A methionine sits on a strand of the Carboxypeptidase regulatory-like domain-containing protein from a Planctomycetaceae bacterium, offering a flexible, oily side chain to an approaching binder. Valines and an isoleucine extend this nonpolar surface, and loops bearing polar and charged residues border it.

The target sequence is: MRTLRFLSLTLLTLSLGGCGGGPNDSVTVAPVSGVVKLDGSPLPDAVITFYPEKGPTGIGMGDSSGAFIVKTNGQKGAPVGKCKVTVVAANQAGEVPEMDGNEAEYAKKTRLNAKYSSPETTDLIIDVTAEGNQNLQLDLDT

The starting design is a helical minibinder of 69 residues: EEEEDIEEFEEMLDGLDSDDVQETKEQIRDQFREYLEKRKGDDGKKSTKRIFYVFYIALKNIIKYKKSS

Its second helix runs past target I59, K71 and that methionine, M61, while its third reaches from target V96 across V47 to Y51. All structures and binding outcomes here are computed, and none has been checked by experiment.

Each mutant is compared with its parent, the best design so far, and its substitutions carry forward only if it becomes the new parent. Residues belong to the binder unless marked as the target's.

## Mutant 1: Q27L/K49E/A58G

Q27L/K49E/A58G is predicted to diminish binding. Leucine cannot make the hydrogen bond from Q27 to the backbone of target K71, E49 only grazes target V96, and glycine removes the methyl group that rested on target V47. Glycine also tends to destabilize helices, but any of the three could be responsible.

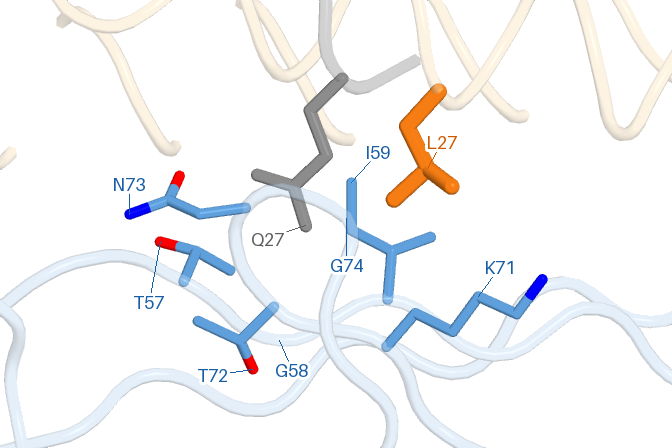
Q27L near target I59, K71 and T72, with the old side chain in gray, the new one in orange and target residues in blue. Dashes in these pictures mark polar contacts in a single prediction; the text counts only contacts that most of the models share.

## Mutant 2: Y53D

Y53D leaves predicted binding about the same. The tyrosine lies against target V96, P97, M99 and Y106, whereas aspartate reaches only target V96 and M99. The contacts do not explain why losing the ring costs so little.

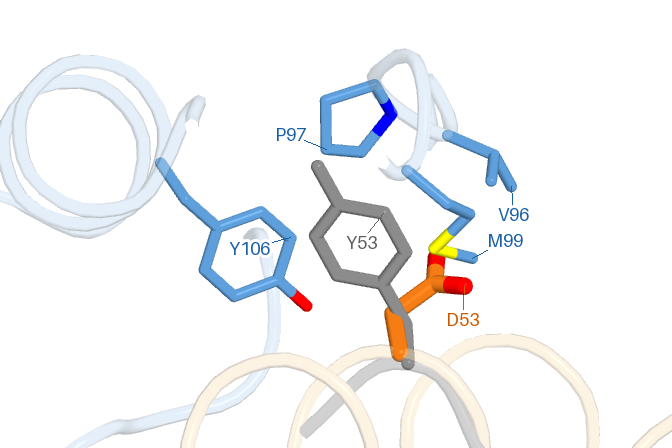
Y53D beside target V96, P97, M99 and Y106.

## Mutant 3: D42E/K60R

Little change in binding is expected from D42E/K60R. Both substitutions preserve charge at the fringe of the interface: E42 just reaches target S64, and R60 gives up a faint contact with the stretch around target M99 and E103.

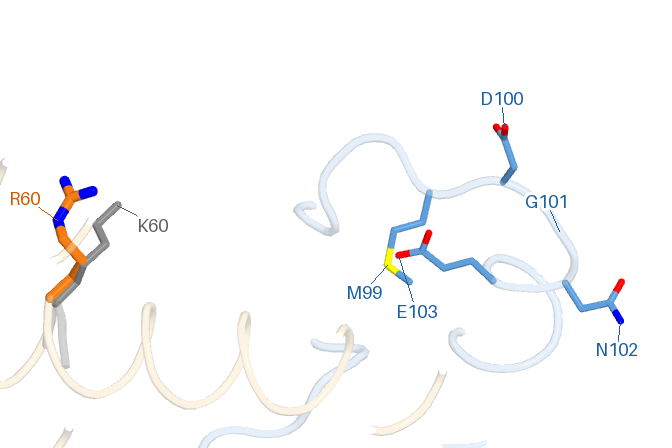
K60R and the target stretch from M99 to E103.

## Mutant 4: S47I

With S47I, predicted binding holds steady. Neither side chain makes lasting contact from this binder loop, so the added hydrophobic bulk probably has nothing to bury itself against.

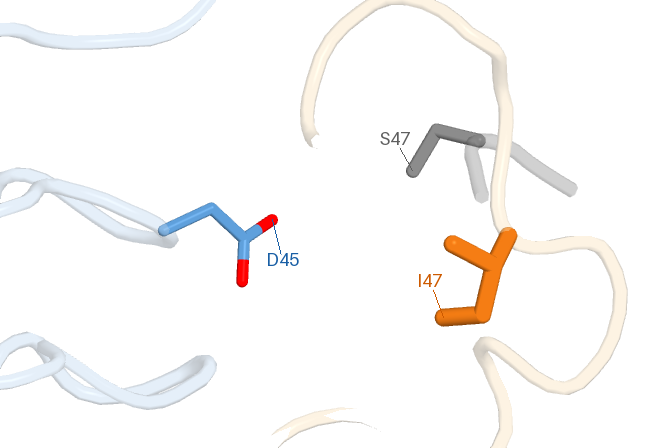
S47I shown with target D45.

## Mutant 5: K38H/V54M/I62Y

Together, K38H/V54M/I62Y are predicted to diminish binding. In the parent, V54 nestles among target V47, V88, A89 and A90, and I62 among target T49, Y51, T57 and I59. Larger residues may crowd these sites, but the mutant cannot be placed reliably on the target, so its contacts are unknown.

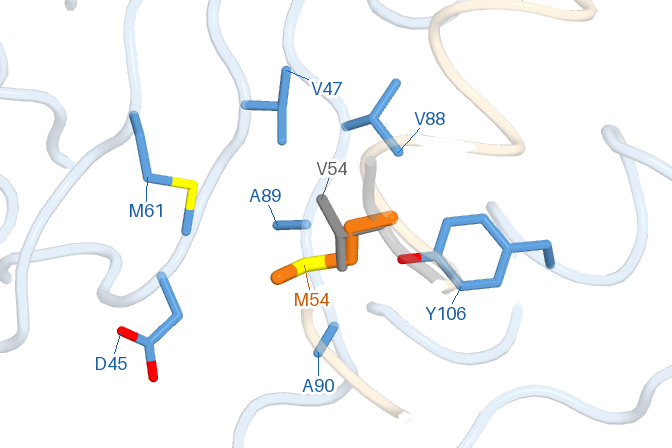
V54M with target V47, V88, A89 and A90.

## Mutant 6: Q27Y/K49V/Y53I

Predicted binding diminishes with Q27Y/K49V/Y53I. Y27 still touches target I59 but lacks the hydrogen bond to the backbone of target K71, and nearby Q31 and E34 lose their partners too. V49 lets go of target V96, and I53 retains only target P97, so the cost may be spread over both helices.

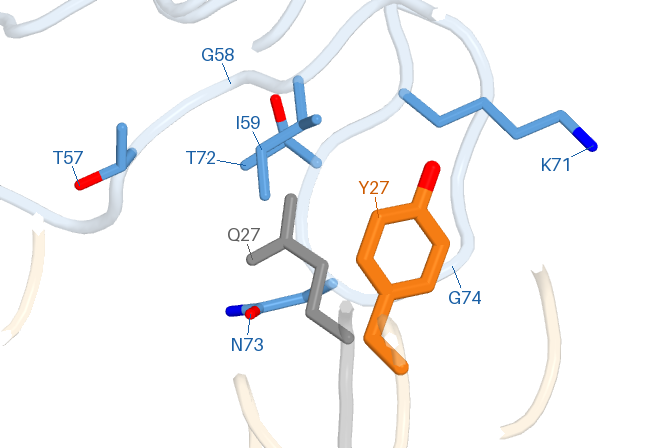
Q27Y beside target I59, K71 and T72.

## Mutant 7: E34D/R50P/K60P

E34D/R50P/K60P is expected to diminish binding. The shorter D34 loses the salt bridge to target K71, and P50 loses the hydrogen bond to the backbone of target N91. Proline also lacks the amide hydrogen a helix relies on, making P60, well inside the third helix, a plausible liability.

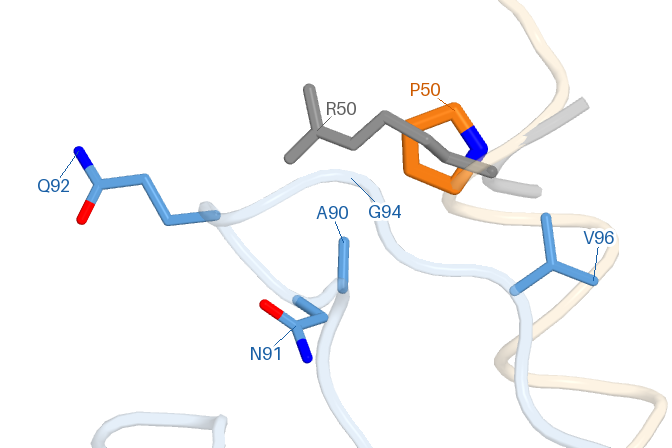
R50P near target A90, N91 and G94.

## Mutant 8: I51Y/Y53M/N61I

I51Y/Y53M/N61I makes little difference to predicted binding. Position 51 loses target M61, M53 keeps only target V96, and I61 touches target S117 without the former hydrogen bond. New contacts may compensate, as R39 pairs with target D45 and Q31 meets target M61.

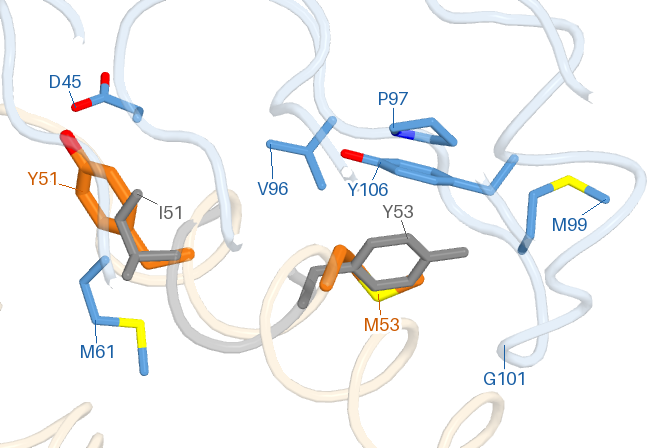
Y53M and I51Y with target D45, M61, V96 and M99.

## Mutant 9: I51V

On its own, I51V is predicted to leave binding much as it is. One carbon smaller, valine loses target M61 and only brushes target D45. A salt bridge from R39 to that aspartate appears again, perhaps offsetting the loss.

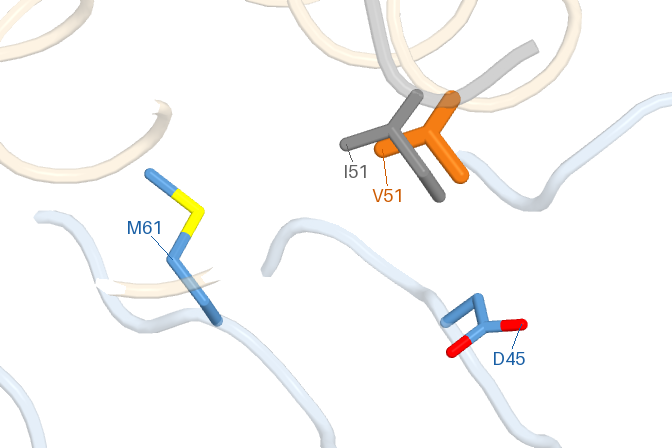
I51V beside target D45 and M61.

## Mutant 10: R50A

R50A is predicted to boost binding, and it gives the new parent. Arginine lies against target A90 and G94 and hydrogen bonds to the backbone of target N91. Alanine merely skims the surface, while K46 takes up contact with target A90. The lost contacts do not explain a gain, though a small, helix-favoring residue may sit more easily beside this target loop.

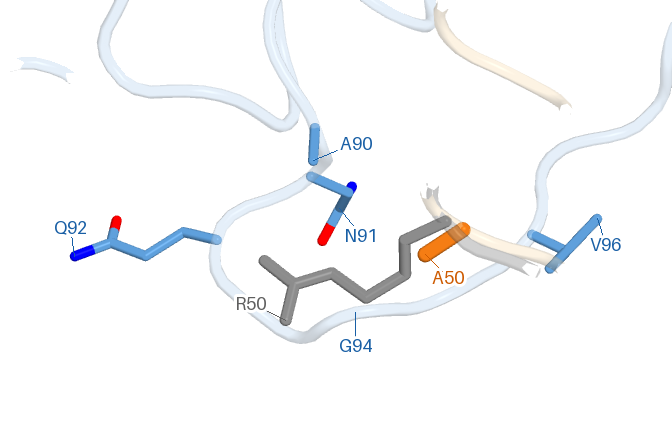
R50A next to target A90, N91, G94 and V96.

## Mutant 11: Y56M/I57L/N61H

Modelled binding stays level with Y56M/I57L/N61H. M56 keeps target M99, and L57 keeps target V88, E103 and Y106, suggesting that similar hydrophobic shapes serve equally well. H61 preserves the hydrogen bond to the backbone of target S117 and adds one to target E103, without evident net benefit.

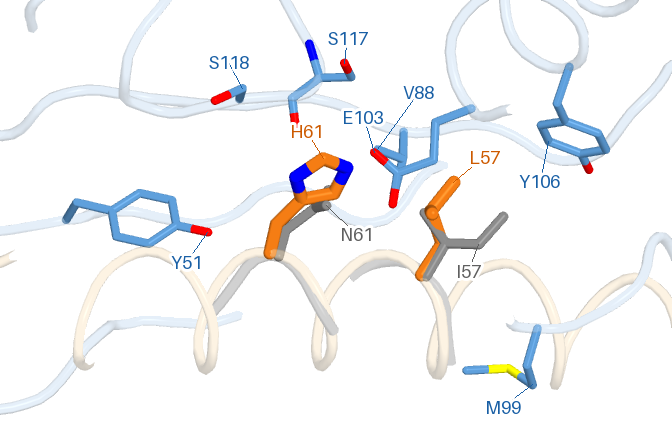
N61H and I57L among target V88, E103, Y106 and S117.

## Mutant 12: K49E/F55Y/Y56K

The prediction for K49E/F55Y/Y56K is diminished binding. Y55 still lies on target V47 and M61, but brings a hydroxyl to a nonpolar patch. K56 gives up the packing against target M99, while position 49 remains marginal. Added polarity at 55, 56 or both is a reasonable suspect.

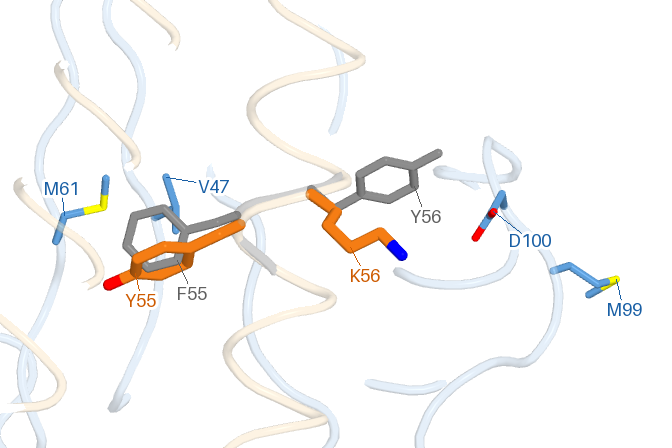
F55Y and Y56K with target V47, M61, M99 and D100.

## Mutant 13: Q27D/Q31L/K67R

Q27D/Q31L/K67R boosts predicted binding, and all three substitutions carry forward. D27 hydrogen bonds to the backbone of target N73 and G74, while L31 trades a hydrogen bond for broader packing across target I59, G60 and M61. D30 replaces E34 as the partner of target K71. Since R67 makes no lasting contact, the gain probably comes from matching a carboxylate to loop amides, a leucine to an oily strand, or both.

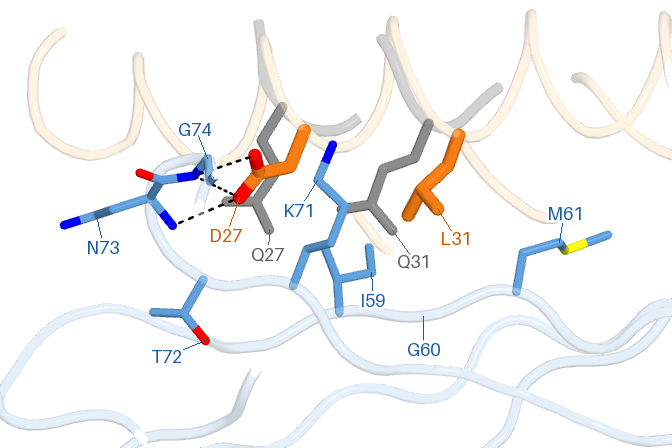
Q27D and Q31L along target I59, M61, N73 and G74.

## Mutant 14: E23Y/D27R/N61H

E23Y/D27R/N61H is predicted to diminish binding. R27 exchanges the aspartate's loop hydrogen bonds for one to the backbone of target I59, and puts a positive charge near target K71, whose salt bridge with D30 disappears. Repulsion is a likely contributor, given that Y23 still touches target N73 and N61H was tolerated in an earlier combination.

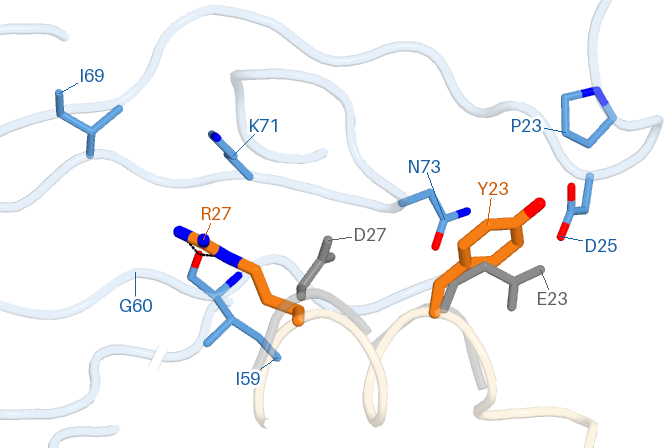
D27R and E23Y near target I59, K71 and N73.

## Mutant 15: D27N/Y56L

Binding is expected to diminish with D27N/Y56L. Neutral N27 hydrogen bonds to target N73 but no longer to target G74, and L56 loses target M99. Either the missing charge or the missing packing could account for the result.

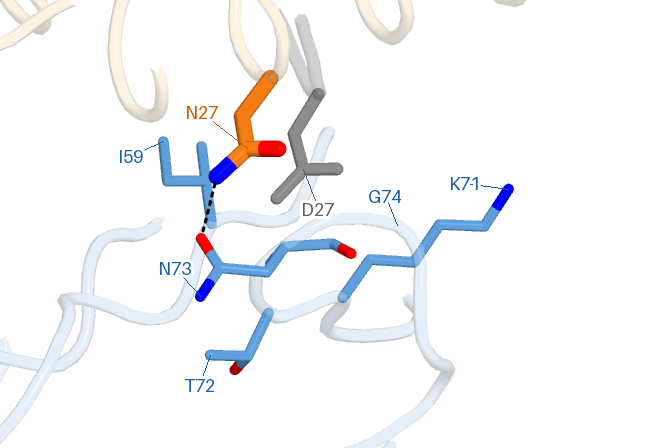
D27N beside target K71, N73 and G74.

## Mutant 16: E23Q/F52W/I62K

E23Q/F52W/I62K diminishes modelled binding. Q23 stays against target N73, but W52 loses target M99. K62 gains a hydrogen bond to target T57 while losing target T49, and putting a charge where isoleucine packed may cost more than that bond returns.

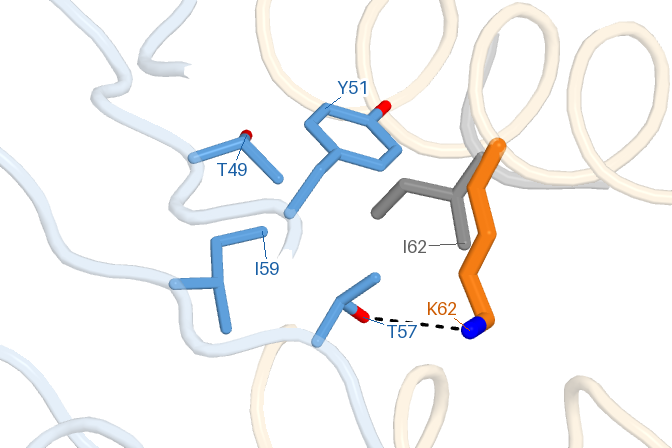
I62K among target T49, Y51, T57 and I59.

## Mutant 17: V54A/N61E

V54A/N61E is predicted to have little effect on binding. A54 keeps only target A90 from the valine's contacts. E61 hydrogen bonds to target S118 in place of S117, but sits near the like charge of target E103. Gains and losses may cancel.

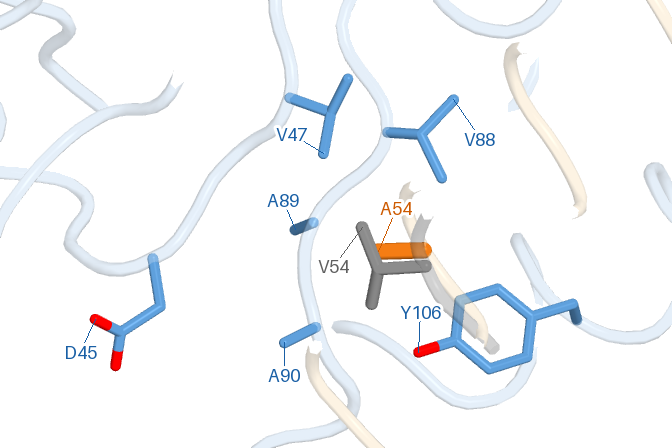
V54A with target V47, V88, A89 and A90.

## Mutant 18: K38R/A58T/S69Q

A predicted boost in binding makes K38R/A58T/S69Q the new parent. Two previously idle positions now engage: R38 forms a salt bridge with target D45 and a hydrogen bond to the backbone of target G62, and Q69 reaches the backbone of target E53. T58 keeps the contact with target V47. The new polar links plausibly help, although no substitution is tested alone.

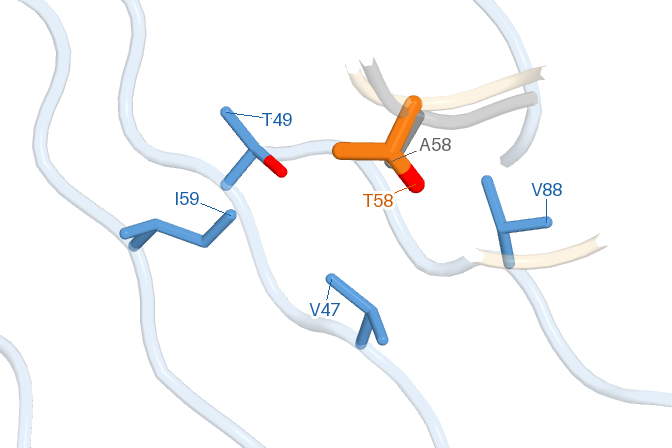
A58T near target V47, T49, I59 and V88.

## Mutant 19: I51V/V54A

I51V/V54A is predicted to boost binding and is kept. V51 still touches target M61, and A54 retains target V47 and V88 while releasing A89 and A90. A backbone-to-backbone hydrogen bond forms between A50 and target N91, and M12 meets target M99, suggesting that smaller side chains let the binder settle closer. Each substitution appeared earlier in a neutral mutant, so the benefit may depend on their pairing or on the newer parent.

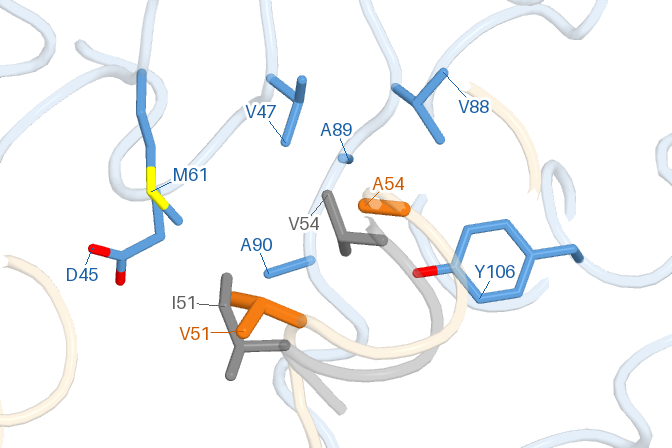
V54A and I51V facing target V47, M61, V88 and A90.

## The resulting design

The best design overall is mutant 19, which carries Q27D/Q31L/K38R/R50A/I51V/V54A/A58T/K67R/S69Q. Its interface is confidently modelled, and its predicted binding is far better than that of the starting design.

Its sequence is: EEEEDIEEFEEMLDGLDSDDVQETKEDIRDLFREYLERRKGDDGKKSTKAVFYAFYITLKNIIKYKRSQ

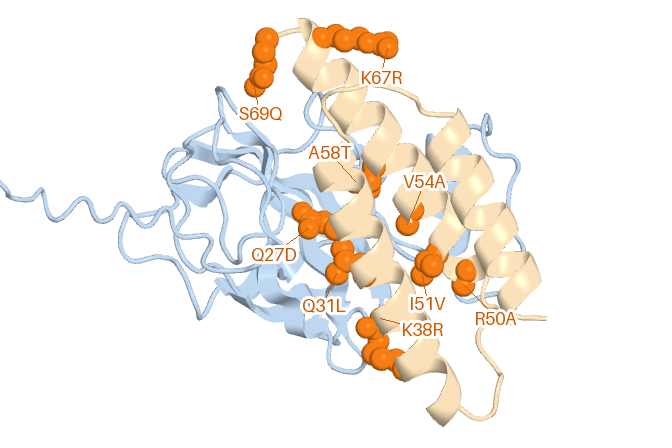
The final complex, with the target in pale blue, the binder in pale orange and side chains that differ from the start as orange spheres.

## What this target wants

The predictions favor a largely hydrophobic center. I28, L31, Y35 and F55 cover the patch formed by target V47, I59 and M61, with I57 on target V88 and I62 against target T49 and Y51. Aromatics at 52, 53 and 56 surround target M99, although 53 tolerates aspartate and 56 tolerates methionine. Early in the third helix, small residues are preferred: alanine at 50, the only gain traced to a single substitution, and valine at 51 together with alanine at 54.

Around that center, the favored designs match charges and hydrogen bond to the target's backbone. D27 engages target N73 and G74, D30 pairs with target K71, R38 pairs with target D45, and N61 and Q69 reach the backbone of target S117 and E53, respectively.

The warnings are less certain, because they all come from combined substitutions. The predictions lean against a positive or bulky hydrophobic residue at 27, added polarity at 55, lysine at 56 or 62, enlarging 54 and 62 together, and proline or glycine within the third helix.